# Side-chain variants of a minibinder against a Chitinimonas GAF domain-containing protein

The target is a GAF domain-containing protein from Chitinimonas, possibly a single domain of it: MHDTNLFKNLYTMLGEGKLDRAKFFALLSRTLVQEVGCTRASFWFYTGTLQDSAVCEGLYDASDGQWSSGMTLSEDDFPDYFTAMREERLIVASDARTYPATEGFNDAYLEPLNIYSVLNAAIELDGSPLGLVCCENTVQIKVWSQQDLQYLQQAAAMVGLAMKKFGG

The starting design is a helical minibinder of 74 residues: SSNKKMILLLVDVMTKKLAQGFRDAFNKNLGKKATVELNKNGKLDEKEVAKKLDKLSEDDLKQALEIGIDILDQ

The predicted pose of the binder on its target:
Amino acid sequence: MHDTNLFKNLYTMLGEGKLDRAKFFALLSRTLVQEVGCTRASFWFYTGTLQDSAVCEGLYDASDGQWSSGMTLSEDDFPDYFTAMREERLIVASDARTYPATEGFNDAYLEPLNIYSVLNAAIELDGSPLGLVCCENTVQIKVWSQQDLQYLQQAAAMVGLAMKKFGG
Amino acid sequence: SSNKKMILLLVDVMTKKLAQGFRDAFNKNLGKKATVELNKNGKLDEKEVAKKLDKLSEDDLKQALEIGIDILDQ
């Protein structure tokens, strides 16, 4: 079982006013990489009410230690992905290059970045979809365990609650 | 320990300036039990800090965590 006390620590720090938005996502992304044992963790928020476009709040890539933000994803470019996230709220693609919802990323995203596996969970608050949290593995396929899925869903739930505090 | 893990995550996100502050506050408050050092690049090395944290009781780890939180809040 991955360490859920790390989530409690982060949420307590938020409640005490000790983390701004940028520091919260920087710490949470590193927590996900460490506990899940993957290469990349990122957070994306929908840019309207249609769940058809999202902007990256932040992405940590442990392979080079780089932090990025502001990238966009659009349903126009990746229709199967957005359909799956709306309908299933979870993507478990240990082999993302052949998985129907994620293989559309092959040419533009998975192959250029050497990504093989994708695990995504919806970020929601009170049933309202806000965005998605993503874990990705480079170099080789990682078979996502049930503990990985549960941990990512717990992180997504915490992000949903944290967005109330950020006024988001 | 979760406290040890969180301290190391906090250390990993610190700038060089914040790492100096953490080293100074850690050594001032906990230096009788363990000291931390900056590397040649002015950063805290995660593996070296982990070794020093292994010398601390859980109560001392709570104190070290509060130091890390306060430093990062700056």

The site is mostly helical. The target's Leu6, Leu10, Met13 and Leu27 form a hydrophobic patch, with Asp3, Lys18, Lys23, Arg30 and Glu35 supplying charge around it. The binder's first helix lays Met6, Leu9, Leu10 and Val13 on this patch, while its Lys5 pairs with target Asp3 and Glu35, and its Asp12 with target Arg30. Its fourth helix meets target Met13, Lys18 and Lys23.

All structures and binding outcomes here are computed, and none has been tested by experiment.

## 1. Lysine 33 to aspartate and isoleucine 69 to arginine

In the prediction, this pair of mutations appears inconsequential for binding. Binder position 33 makes no lasting target contact with either side chain. Binder Ile69 rests against target Met13 and Lys18, whereas arginine keeps Met13 and trades Lys18 for a hydrogen bond to target Asn9. Contacts also form elsewhere, including a salt bridge from binder Asp70 to target Lys18, but bring no net gain. The starting design stays.

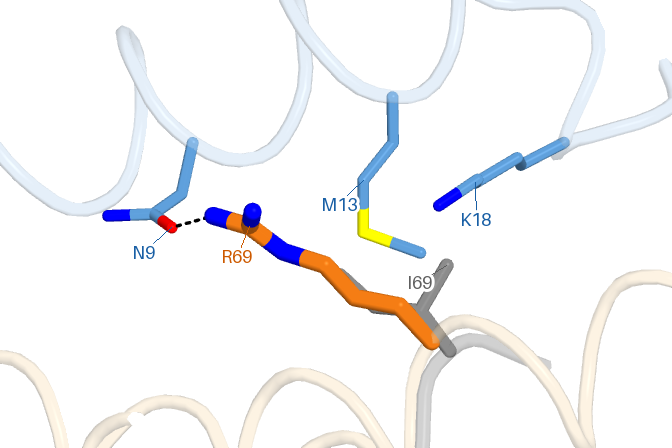
Isoleucine 69 to arginine, with the old side chain in gray, the new one in orange, and target Asn9, Met13 and Lys18 in blue. In every panel, a dashed line is a polar contact in that particular model; the text goes by what most predictions agree on, which may be fewer bonds.

## 2. Methionine 6 to tyrosine

This mutation appears to severely impair predicted binding to the target. Binder Met6 lies against target Leu6 and Leu10, and with tyrosine the binder can no longer be placed reliably. Burying a hydroxyl among those leucines may be the cost. Methionine stays.

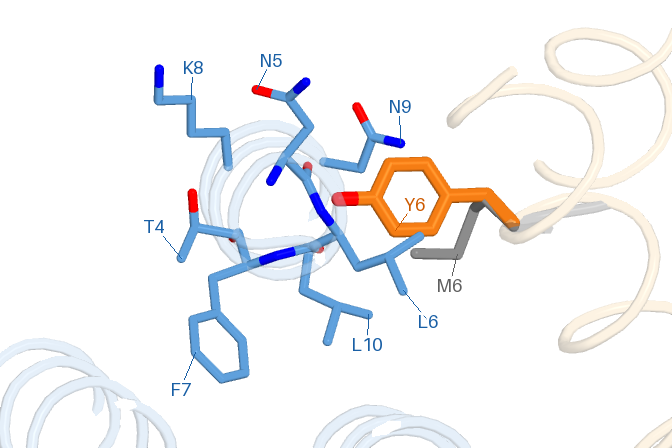
Methionine 6 to tyrosine, laid onto the earlier design's pose, with target residues Thr4 through Leu10.

## 3. Leucine 65 to lysine

Lysine here strengthens predicted binding to the target. The leucine, on the binder's fourth helix, has no persistent partner across the interface. Lysine donates a hydrogen bond to target Asn9, presumably helped by its longer reach, and binder Val13 picks up target Ala26. This variant becomes the best design so far.

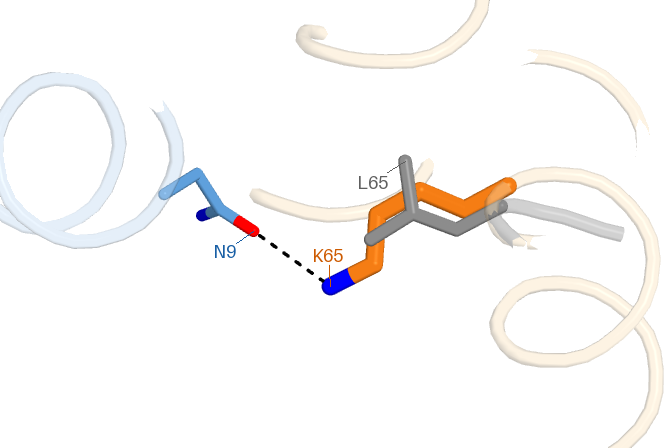
Leucine 65 to lysine, with target Asn9.

## 4. Leucine 72 to histidine

Histidine appears detrimental to binding in the model. Binder Leu72 hydrogen-bonds to target Lys23 through its backbone and also leans against that residue. Histidine keeps the backbone bond but replaces the packing with another hydrogen bond, which suggests that nonpolar contact is worth more here. Leucine is retained.

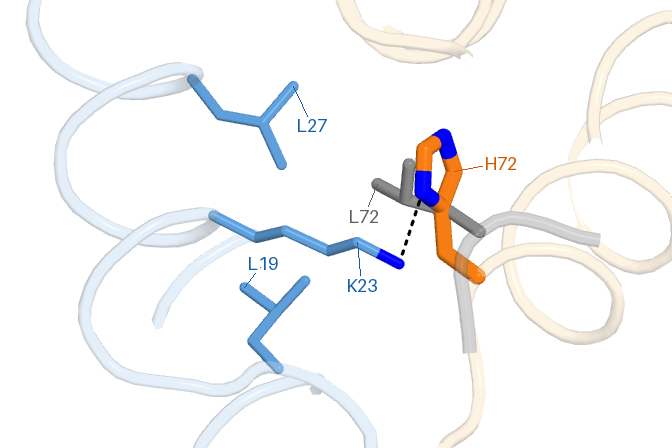
Leucine 72 to histidine, with target Leu19, Lys23 and Leu27.

## 5. Isoleucine 69 to tyrosine

This mutation appears to impair computed binding to the target. Tyrosine holds on to target Met13, loses Lys18 and hydrogen-bonds to Asn9. Arginine makes the same exchange in the first variant with no overall penalty, so these contacts alone do not explain the loss. Isoleucine stays.

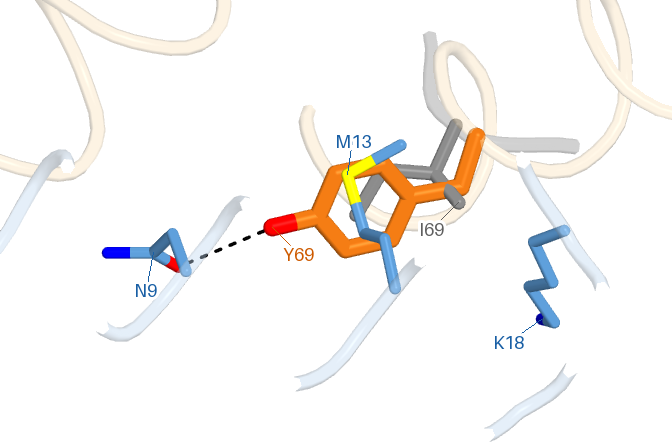
Isoleucine 69 to tyrosine, with target Asn9, Met13 and Lys18.

## 6. Leucine 9 to isoleucine

Isoleucine strengthens modelled binding to the target. Both isomers touch target Arg30 and Thr31 from the binder's first helix, but isoleucine leaves target Leu6 for Leu27 and Gln34. Branching nearer the backbone probably fits this helical face better.

The surroundings adjust too. Binder Glu46 gains a salt bridge to target Arg30, binder Val13 moves from that arginine to target Trp67, and binder Leu72 loses its packing against target Lys23. Ile9 joins Lys65 in the best design so far.

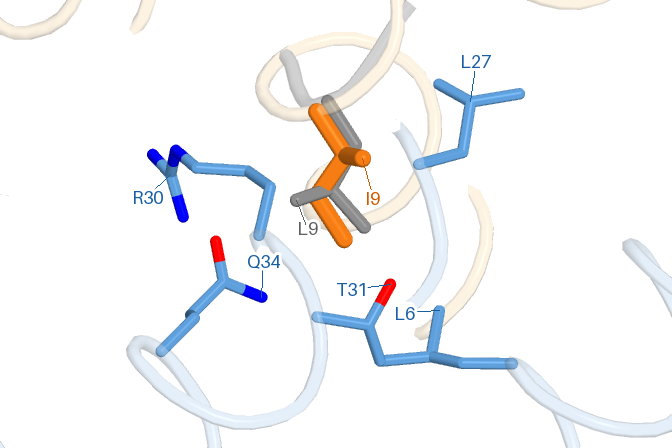
Leucine 9 to isoleucine, with target Leu6, Leu27, Arg30, Thr31 and Gln34.

## 7. Methionine 6 to glutamate

Glutamate appears highly detrimental to predicted binding. Binder Met6 now sits against target Leu6, Asn9 and Leu10, while the variant finds no dependable binding mode. A carboxylate would likely have to shed water there with no positive charge to compensate. The mutation is dropped.

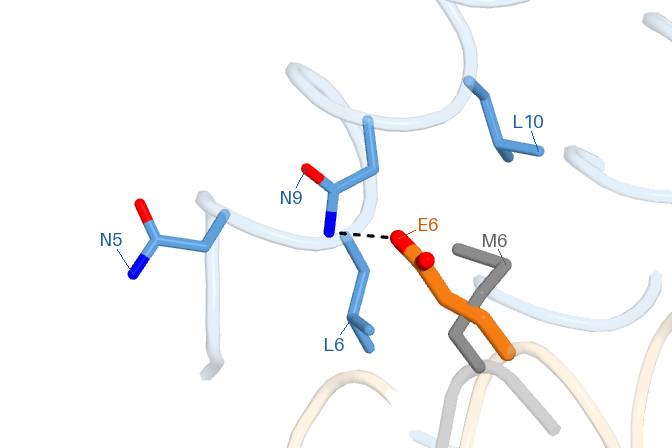
Methionine 6 to glutamate, with target Asn5, Leu6, Asn9 and Leu10.

## 8. Lysine 5 to leucine and aspartate 73 to glutamate

Together these mutations appear to greatly impair modelled binding to the target. Beforehand, binder Lys5 lies along target Leu6 and forms a salt bridge with Glu35, while binder Asp73 touches target Lys18. Afterwards the binder's placement is uncertain. Losing the salt bridge is a plausible cause, but the two mutations cannot be separated, and neither is kept.

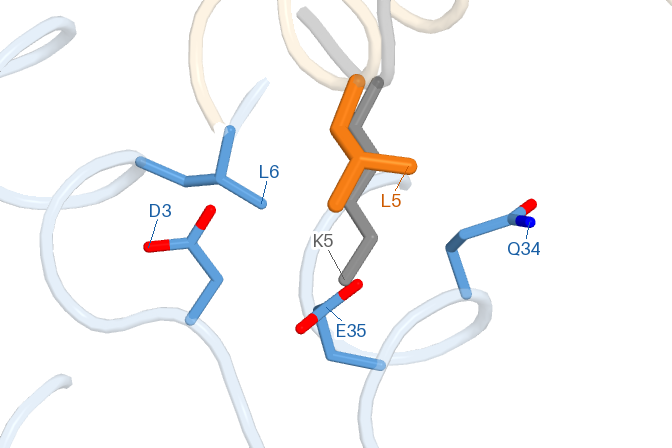
Lysine 5 to leucine, with target Asp3, Leu6, Gln34 and Glu35.

## 9. Methionine 6 to tyrosine, alongside Ile9 and Lys65

On this background, tyrosine again sharply weakens predicted binding to the target. Methionine's contacts with target Leu6, Asn9 and Leu10 give way to a complex too uncertain to interpret. The two accepted mutations do not rescue tyrosine, and methionine remains.

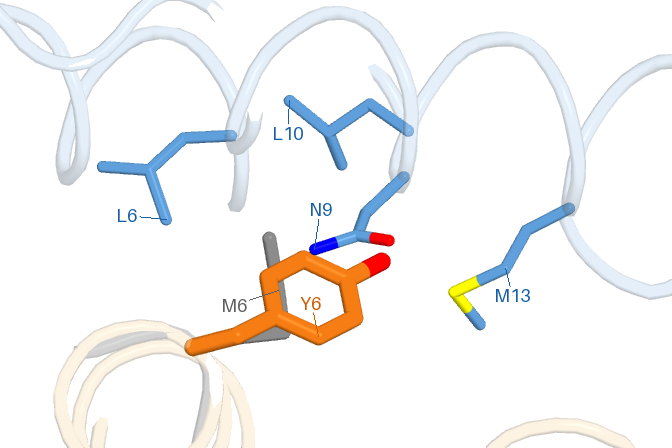
Methionine 6 to tyrosine, with target Leu6, Asn9, Leu10 and Met13.

## 10. Aspartate 12 to leucine

Leucine appears strongly detrimental to computed binding. Binder Asp12 forms a salt bridge with target Arg30 and touches target Trp67. Leucine still lies against the arginine but cannot balance its charge, which is probably the main job of this position. Aspartate stays.

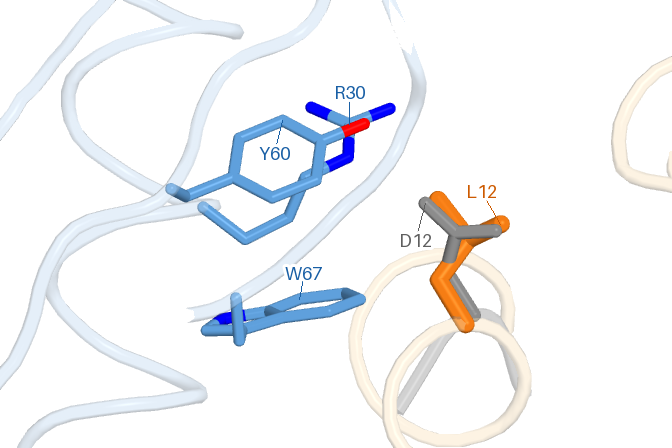
Aspartate 12 to leucine, with target Arg30, Tyr60 and Trp67.

## 11. Isoleucine 9 to aspartate

This mutation appears to drastically impair predicted binding to the target. Binder Ile9 nestles among target Leu27, Arg30, Thr31 and Gln34, and with aspartate no convincing complex emerges. Despite the nearby arginine, the position seems to need nonpolar bulk, so isoleucine is kept.

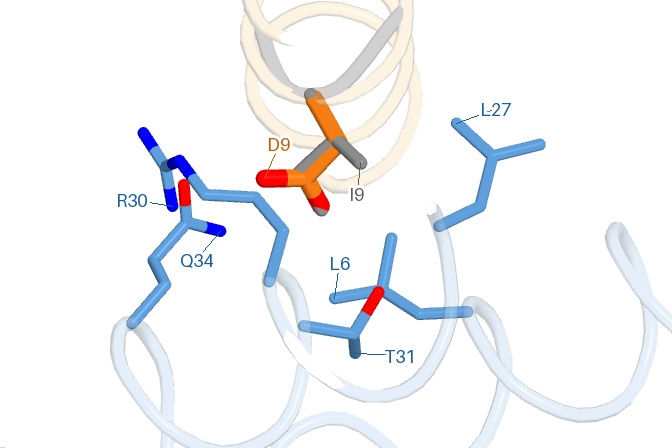
Isoleucine 9 to aspartate, laid onto the earlier design's pose, with target Leu6, Leu27, Arg30, Thr31 and Gln34.

## 12. Glutamate 66 to aspartate

Shortening this acid leaves modelled binding to the target essentially unchanged. Binder Glu66 only grazes target Lys18 at this stage, and aspartate has no consistent partner, so there is apparently little to lose. The best design so far keeps glutamate.

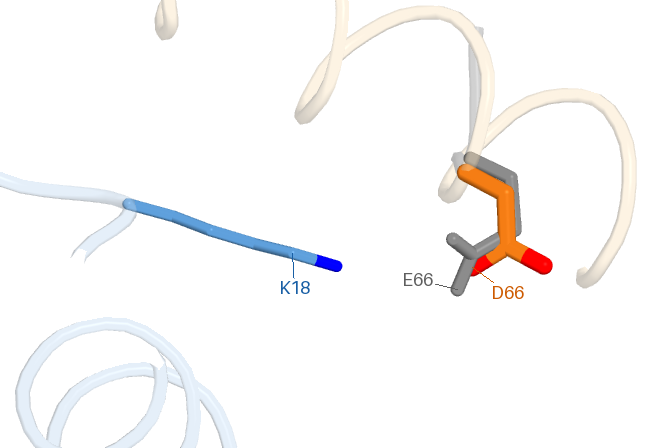
Glutamate 66 to aspartate, with target Lys18.

## 13. Serine 2 to tryptophan and lysine 5 to tyrosine

This pair appears very detrimental to predicted binding. Binder Ser2 hydrogen-bonds to target Asp3, and binder Lys5 pairs with target Glu35. With two aromatics facing that acidic edge, the binder has no trustworthy position on the target. Both variants that remove Lys5 fare badly, which hints that its charge matters, though neither isolates it. Serine and lysine stay.

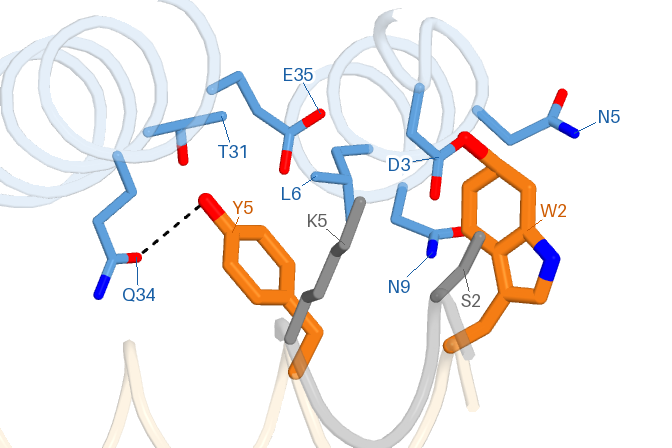
Serine 2 to tryptophan and lysine 5 to tyrosine, with target residues including Asp3, Leu6, Gln34 and Glu35.

## 14. Methionine 6 to tryptophan

Tryptophan appears to have no real effect on computed binding to the target. It keeps methionine's contacts with target Leu6, Asn9 and Leu10 and extends to Met13 and Leu27. Size alone therefore cannot explain the tyrosine result. More likely this position accepts largely hydrophobic side chains and rejects a hydroxyl or carboxylate at the tip. The wider footprint brings no advantage, and methionine stays.

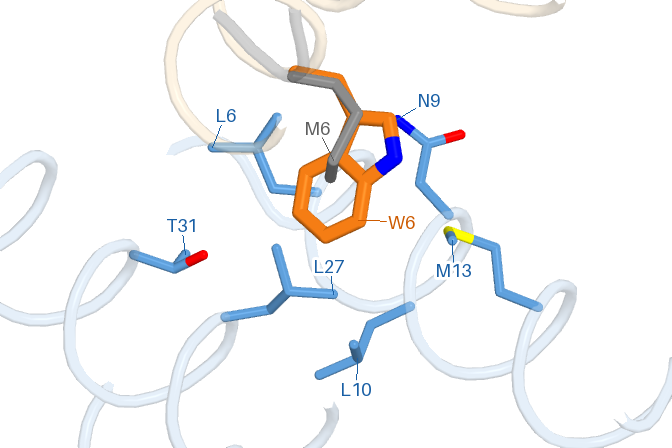
Methionine 6 to tryptophan, with target Leu6, Asn9, Leu10, Met13, Leu27 and Thr31.

## 15. Leucine 18 to glutamate and aspartate 73 to alanine

This combination strengthens predicted binding to the target. Leu18, on the binder's second helix, does not steadily engage the target, whereas glutamate forms a salt bridge with target Lys23. Binder Ala73 touches target Lys18 as the aspartate does. The new charge pair is an appealing explanation, but either mutation could contribute. Both enter the best design so far.

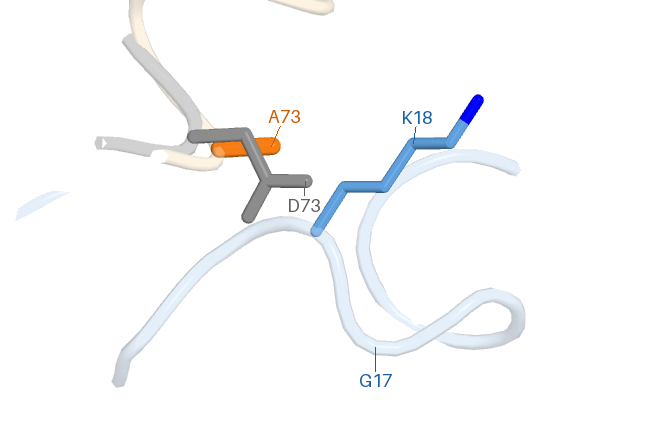
Aspartate 73 to alanine, with target Gly17 and Lys18.

## 16. Aspartate 12 to glutamate

The longer acid appears inconsequential for binding in the model. The salt bridge to target Arg30 survives, and binder Ile9 adds a contact with target Leu6. Set beside the leucine variant, this suggests that charge matters more than length here. Aspartate is retained.

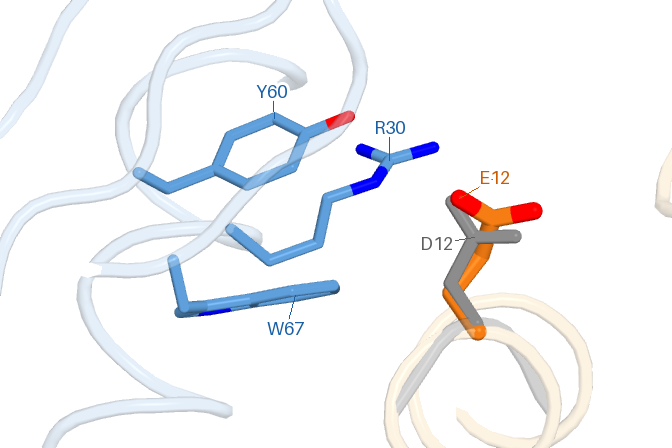
Aspartate 12 to glutamate, with target Arg30, Tyr60 and Trp67.

## 17. Alanine 73 to glutamine

Glutamine appears to impair predicted binding to the target. Both residues contact target Lys18, and binder Glu66 even gains a salt bridge to that lysine, so the contacts do not account for the decline. Alanine stays.

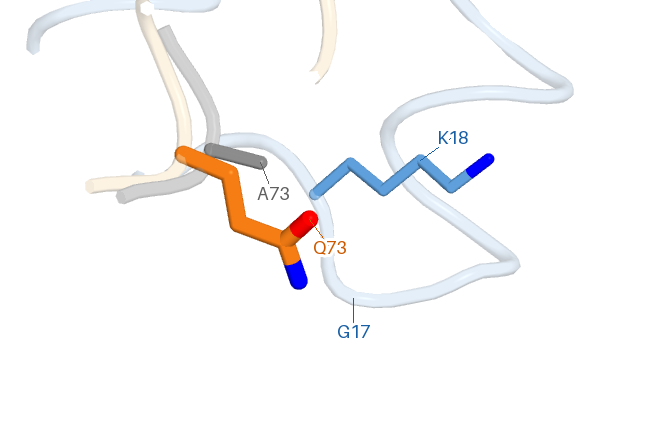
Alanine 73 to glutamine, with target Gly17 and Lys18.

## The best design overall

Variant 15 ranks highest, carrying leucine 9 to isoleucine, leucine 18 to glutamate, leucine 65 to lysine and aspartate 73 to alanine. Its predicted binding is far better than that of the start, and its interface is modelled with confidence.

Its sequence is: SSNKKMILILVDVMTKKEAQGFRDAFNKNLGKKATVELNKNGKLDEKEVAKKLDKLSEDDLKQAKEIGIDILAQ

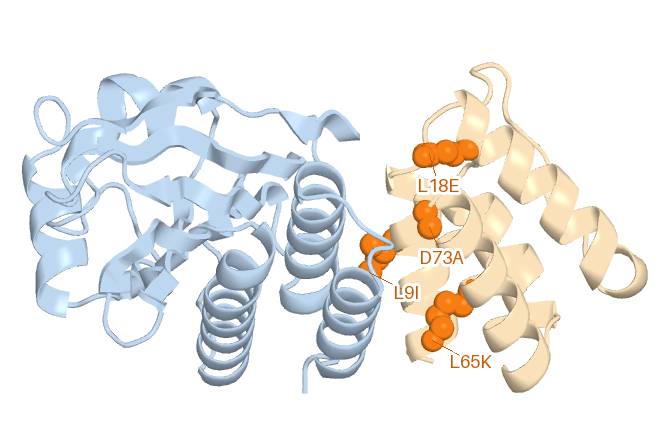
The final complex, with the target in pale blue, the binder in pale orange and the side chains that differ from the start as orange spheres.

## What this target wants from a binder

The predictions favor a hydrophobic face on the binder's first helix, built from positions 6, 9, 10 and 13 and covering target Leu6, Leu10 and Leu27. Position 6 takes methionine or tryptophan, and position 9 prefers isoleucine to leucine. Acids at either position, and tyrosine at 6, are strongly disfavored.

Around that core, they favor complementary polar groups. The clearest case is an acid of either length at binder position 12, facing target Arg30, which binder Glu46 also engages. Binder Ser2 and Lys5 are best kept opposite target Asp3 and Glu35, and binder Glu18 opposite target Lys23, although that evidence comes from paired mutations.

On the binder's fourth helix, the predictions favor lysine at 65 to reach target Asn9, isoleucine over tyrosine at 69, leucine over histidine at 72, and alanine over glutamine at 73. Either acid serves at 66. An extra hydrogen bond is no reason in itself to give up existing packing, and replacing the first helix's salt-bridging residues with nonpolar or aromatic ones is best avoided.